User: How does a helical minibinder grip a surface where greasy side chains and a tyrosine ring lie among acids and arginines? It has to cover the nonpolar parts without stranding charges away from water. The target is a mannose-6-phosphate isomerase type II C-terminal domain-containing protein.

Target sequence: MNFDPKSFSNNPYVKKVEKPWGYELHWVPENKPYMGKVIHINASARLSLQIHDQKQESWYLINGKAKVIWDNNKGELIETELENGKGYTTEIGQRHRLCGITDCDIIEVSTPEMGTTYRLEDDYKRPDETPTQRKKERGETT

Starting binder: LSEEEEREIEERLERMTKRLSKYLNDPNSRLFKRFAAEARELAAAAGGDGSEGRKVSSAAVRRAFREVFRQQLRAQARARQ

Computed backbone of the complex, before any changes:
């Protein structure tokens, strides 16, 4: 099996996406079958309470203190403080909301950035993040 | 997909709908409004004019929600094979 050297890139990659609660550093290019981000959450800020229709993601705390409000296996929203050294994984349709206790950094790995994020509750009153809305907010016009 | 996989998908959809019931049954919620629009689009595609009155039942909203997520859960299951 031969590789296609013309498709190879040796350039490091990062894209910063500003958010009202902090920012994301996307360190995997958008054309891969996976995504990786560092999510920075300002102290006392929180993401929307949301569900995804396509995206599945896992979180790993790397700095600071954070918690997640998310569905348990009984259909109840519970609060879990993230422990160092452990991964936390969501499923399609599971409600979740990451919250910064202090300024914090979280690694997120996920399936590709596809589909819609439905924001059930949002401190910033942002629209759902559809594929079209996502491109607009990131300055990606086609 | 196998019969077992389809059954598991329907069970997941039922649990998901129950967890989100406060939104899917509340006409003022953002989720209801989005899937009310989806329900109207589905009715139009099924042969309606899409210009009927604005009456969209909670049942129609829940059905639209389940249909969108059913397709995603099926796609997820097929990708694992």

Model: The structures here are computed, so read every effect on binding as a prediction, not a measurement. Each step mutates the binder and is compared with the baseline, the best design so far.

User: What does Leu20Glu+Phe69His do, in helices 1 and 4?

Model: The modelled interaction gets much weaker, with no reliable placement of the binder. In the baseline, Leu20 lies against target Arg95, while Phe69 nestles among target Ile51, His52, Asp53, Ile92 and Tyr118. Both mutations add polarity, which may spoil that packing, but their effects can't be separated.

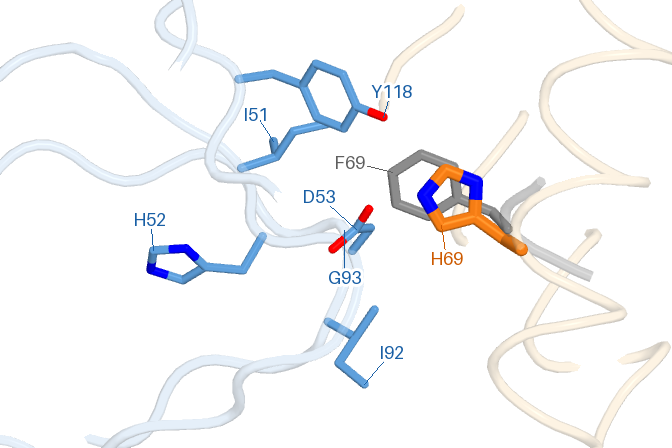
Phe69His with target Ile51, Ile92 and Tyr118, showing the old side chain in gray, the new in orange and target residues in blue. These views use one predicted model apiece and draw its polar contacts as dashes; the description keeps to bonds found in a majority of the models.

User: And Arg34Val, in helix 2?

Model: Predicted strength hardly changes, so the baseline stays. Valine keeps the contact with target Tyr118 but loses the salt bridge to target Asp128, which binder Arg30 now touches. That bridge appears dispensable.

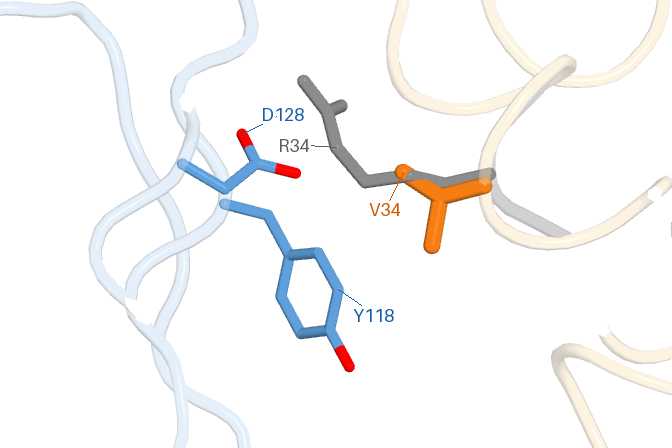
Arg34Val beside target Tyr118 and Asp128.

User: What about Met16Ile, in helix 1?

Model: The modelled interaction stays about level, and Met16 remains. Isoleucine touches target Gly93 as methionine does, suggesting that either nonpolar chain can serve, although binder Arg19 loses its salt bridge to target Asp71.

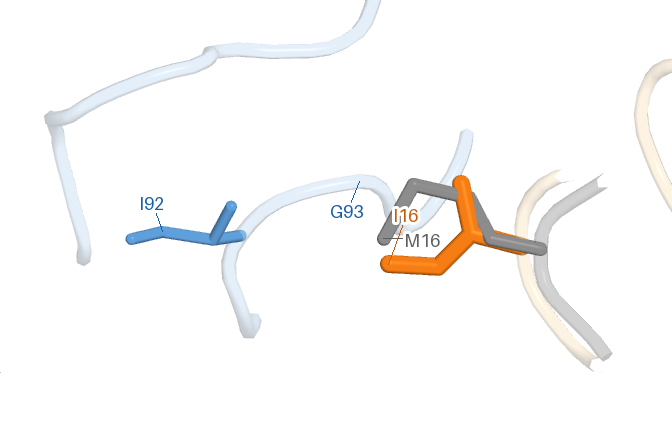
Met16Ile with target Ile92 and Gly93.

User: How does Arg19Tyr fare, one turn along?

Model: It makes little predicted difference and isn't kept. Tyrosine trades the bridge to target Asp71 for a hydrogen bond to target Asn73's backbone and contact with Lys74. Binder Arg12 gains a salt bridge to target Glu91, while binder Lys22 loses one to target Glu121. Gains and losses may cancel.

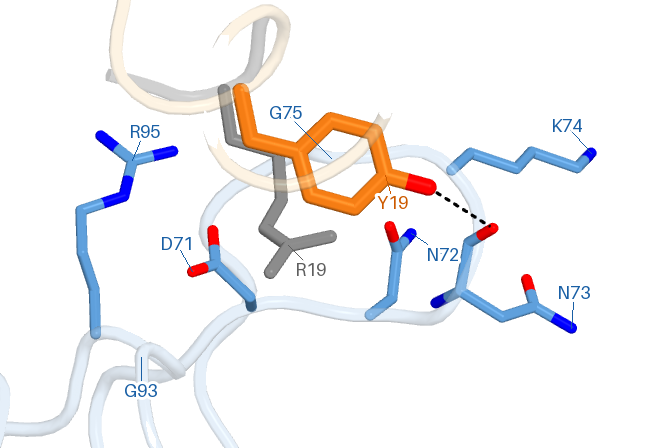
Arg19Tyr near target Asp71, Asn73, Lys74 and Gly75.

User: What happens with Phe69Arg+Gln72Asn, both in helix 4?

Model: The result is a far weaker modelled interaction and no dependable pose. Arginine puts a charge where the ring meets the target's isoleucines, and asparagine shortens a side chain that hydrogen-bonds to target Gln54. Either could contribute.

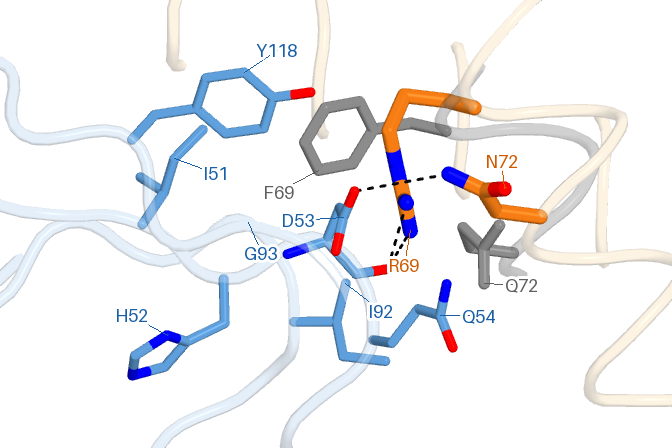
Phe69Arg+Gln72Asn with target Ile51, Asp53, Gln54, Ile92 and Tyr118.

User: And Phe35Trp, in helix 2?

Model: The modelled interaction weakens. Both rings rest against target Tyr118, so the contacts don't explain it; the larger ring may simply fit less well.

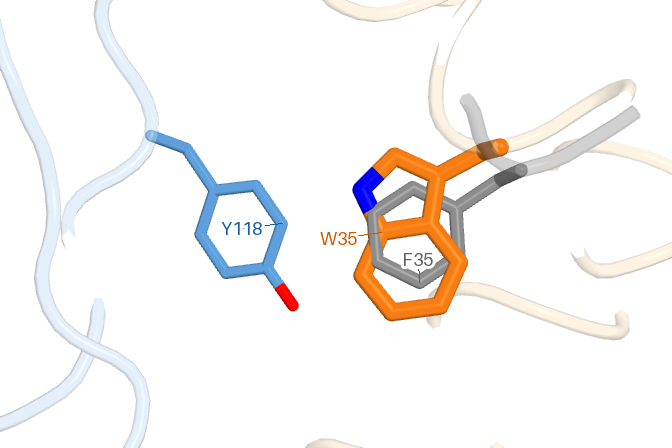
Phe35Trp next to target Tyr118.

User: What does Met16Ser do?

Model: It weakens the modelled interaction. Serine makes no lasting contact where methionine reaches target Gly93, and binder Leu73 loses target Ile92. Since isoleucine is tolerated, this position probably needs nonpolar bulk.

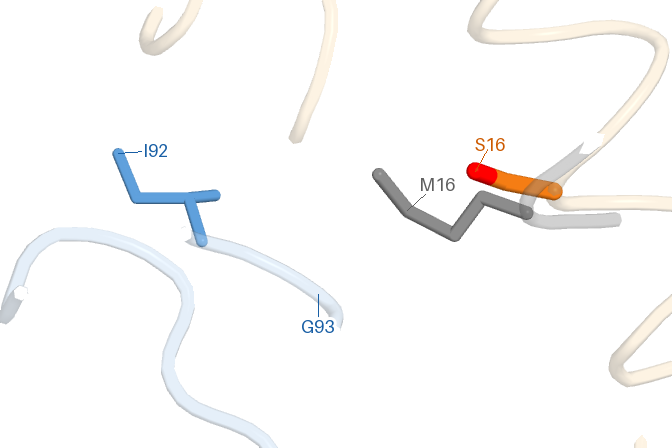
Met16Ser with target Ile92 and Gly93.

User: How about Arg19Gln+Leu20Glu?

Model: Predicted binding is much weaker, and the binder's position becomes uncertain. The pair removes the charge that meets target Asp71 and the leucine against target Arg95. Glutamate might seem a natural partner for that arginine, but neither design containing it supports the idea, and neither isolates it.

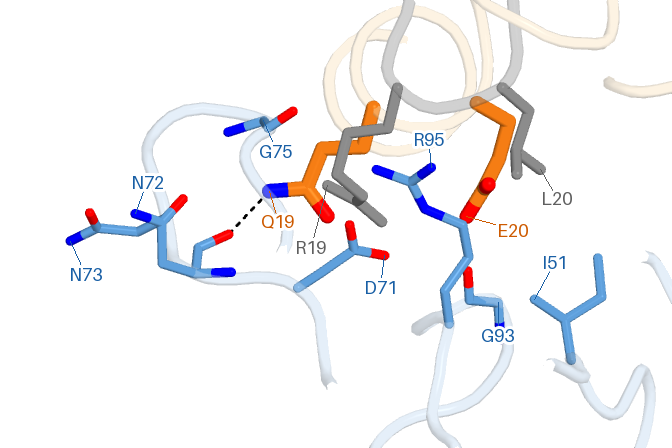
Arg19Gln+Leu20Glu near target Asp71, Gly75 and Arg95.

User: And Arg34Met?

Model: The modelled interaction gets weaker. Methionine touches target Tyr118 and Asp128 without a salt bridge. Valine loses the same bridge at no clear cost, so the contacts leave this result unexplained.

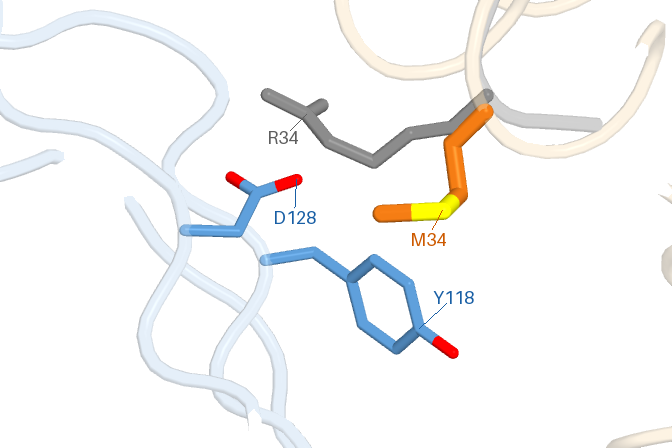
Arg34Met beside target Tyr118 and Asp128.

User: What comes of Leu73Ala, in helix 4?

Model: A weaker modelled interaction. Alanine loses leucine's contact with target Ile92, and the binder shifts, its Met16 moving from target Gly93 to Asp53 and Tyr118. Leucine's nonpolar reach probably helps hold the binder in register.

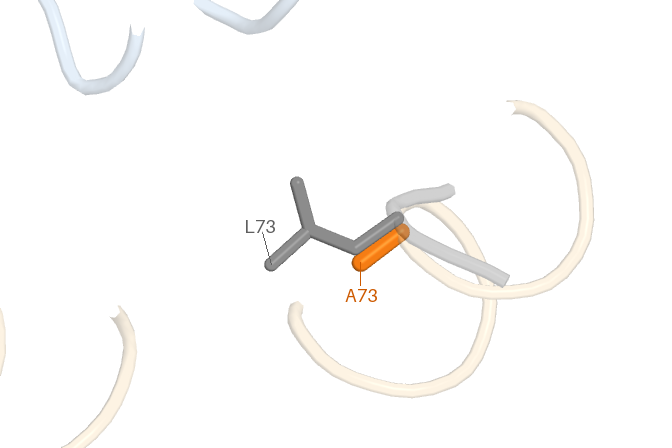
Leu73Ala, with the old binder laid onto the new pose and no target residue near enough to draw.

User: What about Phe35His?

Model: Here the modelled interaction weakens. Histidine only grazes target Tyr118, suggesting that a smaller, more polar ring covers the tyrosine less well than phenylalanine does.

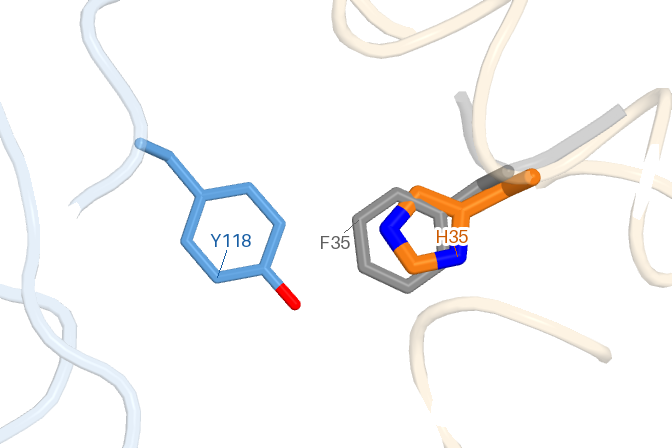
Phe35His next to target Tyr118.

User: And Arg30Gln, in helix 2?

Model: The modelled interaction gets stronger, making this the new baseline. Arginine hydrogen-bonds to the backbones of target Arg119 and Arg126. Glutamine keeps the second bond, and both touches and hydrogen-bonds to target Asp128. A neutral amide may suit a spot flanked by target arginines.

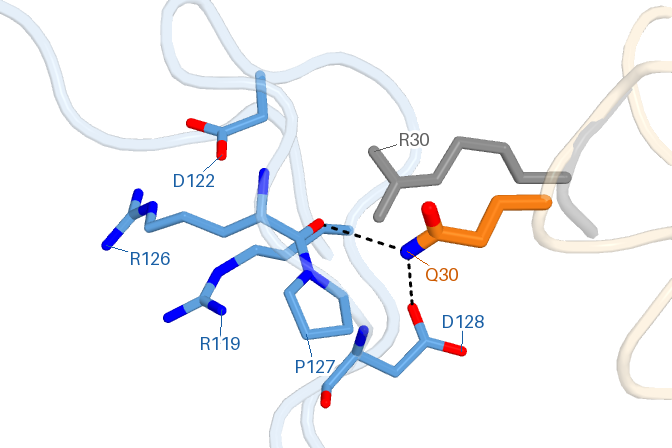
Arg30Gln among target Arg119, Arg126 and Asp128.

User: From that baseline, what does Phe35Met do?

Model: Predicted binding weakens. Methionine still meets target Tyr118, while at target Gly93 a backbone hydrogen bond from binder Arg19 replaces the contact from binder Met16. Together, the three substitutions suggest that phenylalanine's size and flat, nonpolar face fit best.

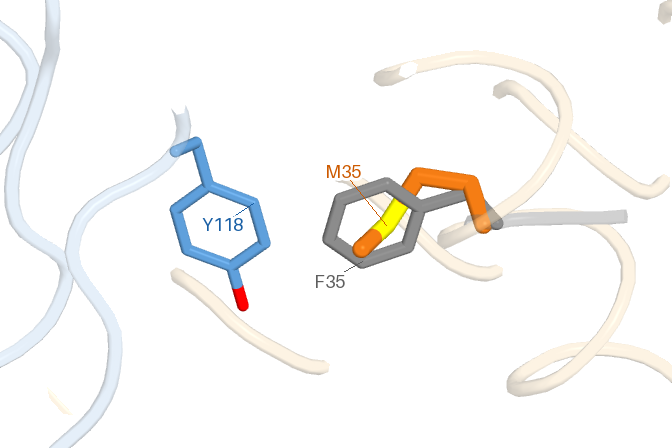
Phe35Met beside target Tyr118.

User: How does Arg19Tyr+Phe65Asn fare, in helices 1 and 4?

Model: The modelled interaction gets far weaker, leaving no trustworthy pose. Arg19Tyr alone is neutral on the earlier baseline, which points toward Phe65Asn. Phe65 only brushes target Ile51, so it might also support the binder's own fold.

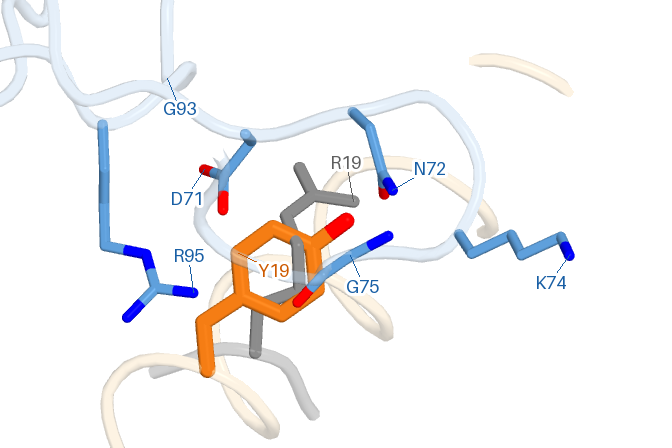
Arg19Tyr with target Asp71, Lys74 and Gly75.

User: And Gln30Arg+Phe69Tyr?

Model: This pair greatly weakens the modelled interaction. Arg30 resumes its backbone bonds, and the binder shifts. Of phenylalanine's partners, Tyr69 keeps only target Asp53, now with a hydrogen bond. The hydroxyl may draw the ring from its nonpolar seat, though undoing Arg30Gln probably costs something too.

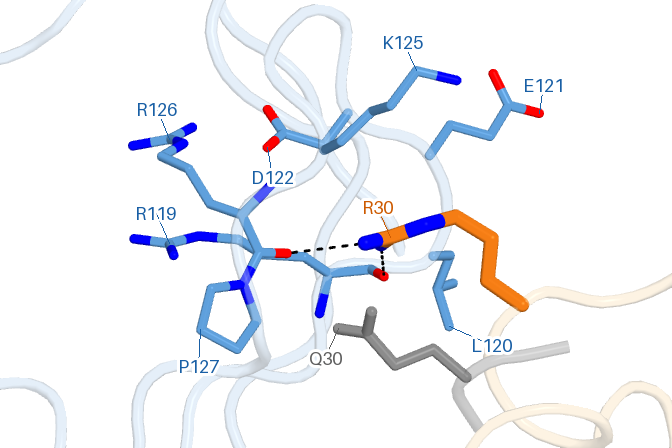
Gln30Arg near target Arg119 and Arg126.

User: What about Thr17Val+Gln72Gly, in helices 1 and 4?

Model: The modelled interaction strengthens, and both mutations join the baseline. Neither residue at position 17 steadily touches the target. Glycine only skims target Asp53 and Gln54, where glutamine rests, but binder Met16, Val68 and Phe69 gain contacts with target Ile92, Asp53 and Gly93, respectively. Less bulk may allow closer seating, or valine may steady the binder; neither is tested alone.

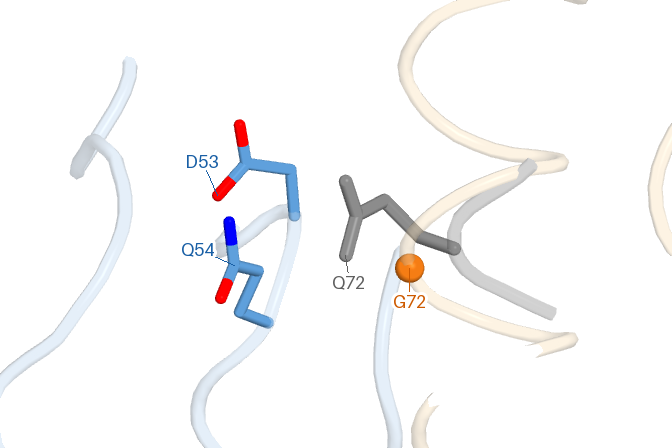
Gln72Gly with target Asp53 and Gln54.

User: And Gln30Arg+Glu41Lys, both in helix 2?

Model: Predicted strength is essentially unchanged, so the baseline stands. Arg30 bonds to the target backbone and now forms a salt bridge with target Asp128, while position 41 stays off the interface. Binder Lys22 and Tyr23 lose their bonds to target Glu121. Glutamine's advantage may therefore depend on context.

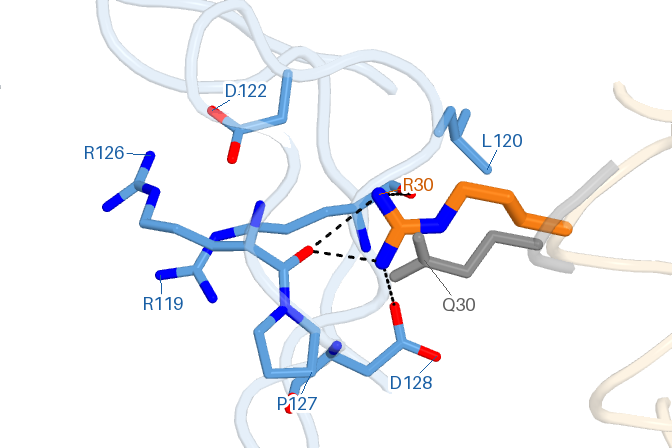
Gln30Arg among target Arg119, Arg126 and Asp128.

User: What does Arg19Lys+Tyr23Ile do, in helix 1?

Model: It makes the modelled interaction much weaker. Lysine keeps the charge but misses target Asp71. Isoleucine loses tyrosine's hydrogen bond to target Glu121 and scarcely reaches target Leu120, and binder Lys22 loses its salt bridge. Neutral variants also lose these bridges, so Tyr23Ile is the likelier cause, though it isn't isolated.

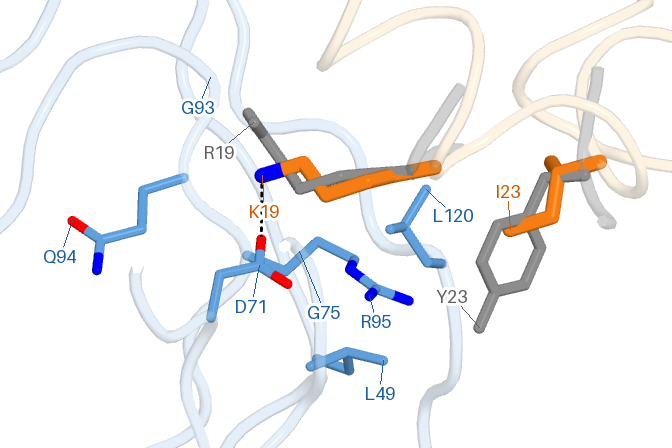
Arg19Lys+Tyr23Ile with target Asp71, Gly75 and Leu120.

User: And Leu20Arg+Arg34Val?

Model: The modelled interaction weakens sharply, with no credible bound arrangement. Arg34Val alone is tolerated on the starting design, so suspicion falls on Leu20Arg, which swaps nonpolar packing against target Arg95 for a potentially repelling charge.

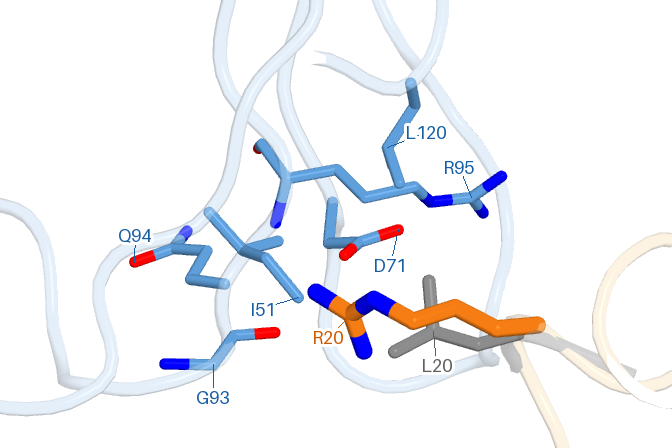
Leu20Arg near target Ile51, Arg95 and Leu120, with the variant laid onto the earlier design's pose.

User: Which design is best overall?

Model: Thr17Val+Arg30Gln+Gln72Gly, whose modelled interaction is far stronger than the starting binder's, with a confidently predicted interface.

Final binder: LSEEEEREIEERLERMVKRLSKYLNDPNSQLFKRFAAEARELAAAAGGDGSEGRKVSSAAVRRAFREVFRQGLRAQARARQ

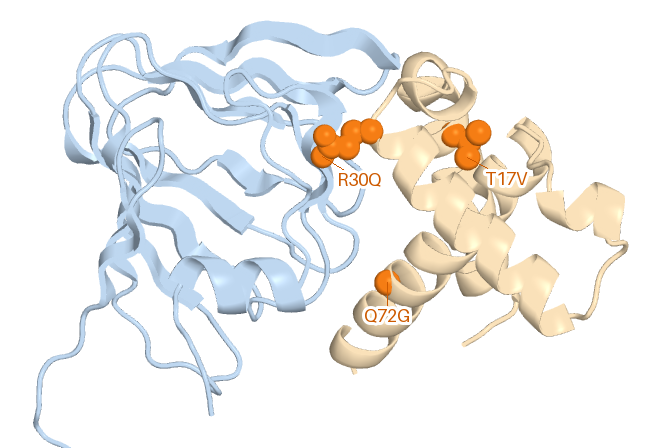
The final complex, with the target pale blue, the binder pale orange and side chains that differ from the start as orange spheres.

User: So what does this target want from a binder?

Model: The predictions favor a nonpolar center: binder Phe69 among target Ile51, Ile92 and Tyr118, Phe35 against target Tyr118, Leu73 against target Ile92, and methionine or isoleucine at 16 over target Gly93. They also favor keeping binder Leu20 on target Arg95, Phe65 by target Ile51, and Tyr23 across target Leu120 and Glu121. The evidence for positions 20, 23, 65 and 69 comes only from paired mutations.

Around that center, they favor glutamine at binder position 30, hydrogen-bonding to the target's Arg126 backbone and Asp128, and glycine at 72 together with valine at 17. The salt bridges from binder Arg19 and Arg34 appear replaceable, though not by just any residue. The predictions argue against adding charge or polarity at 20, 65 or 69, trimming 16 or 73 to a small side chain, and exchanging Phe35 for a larger ring, a polar ring or a flexible chain.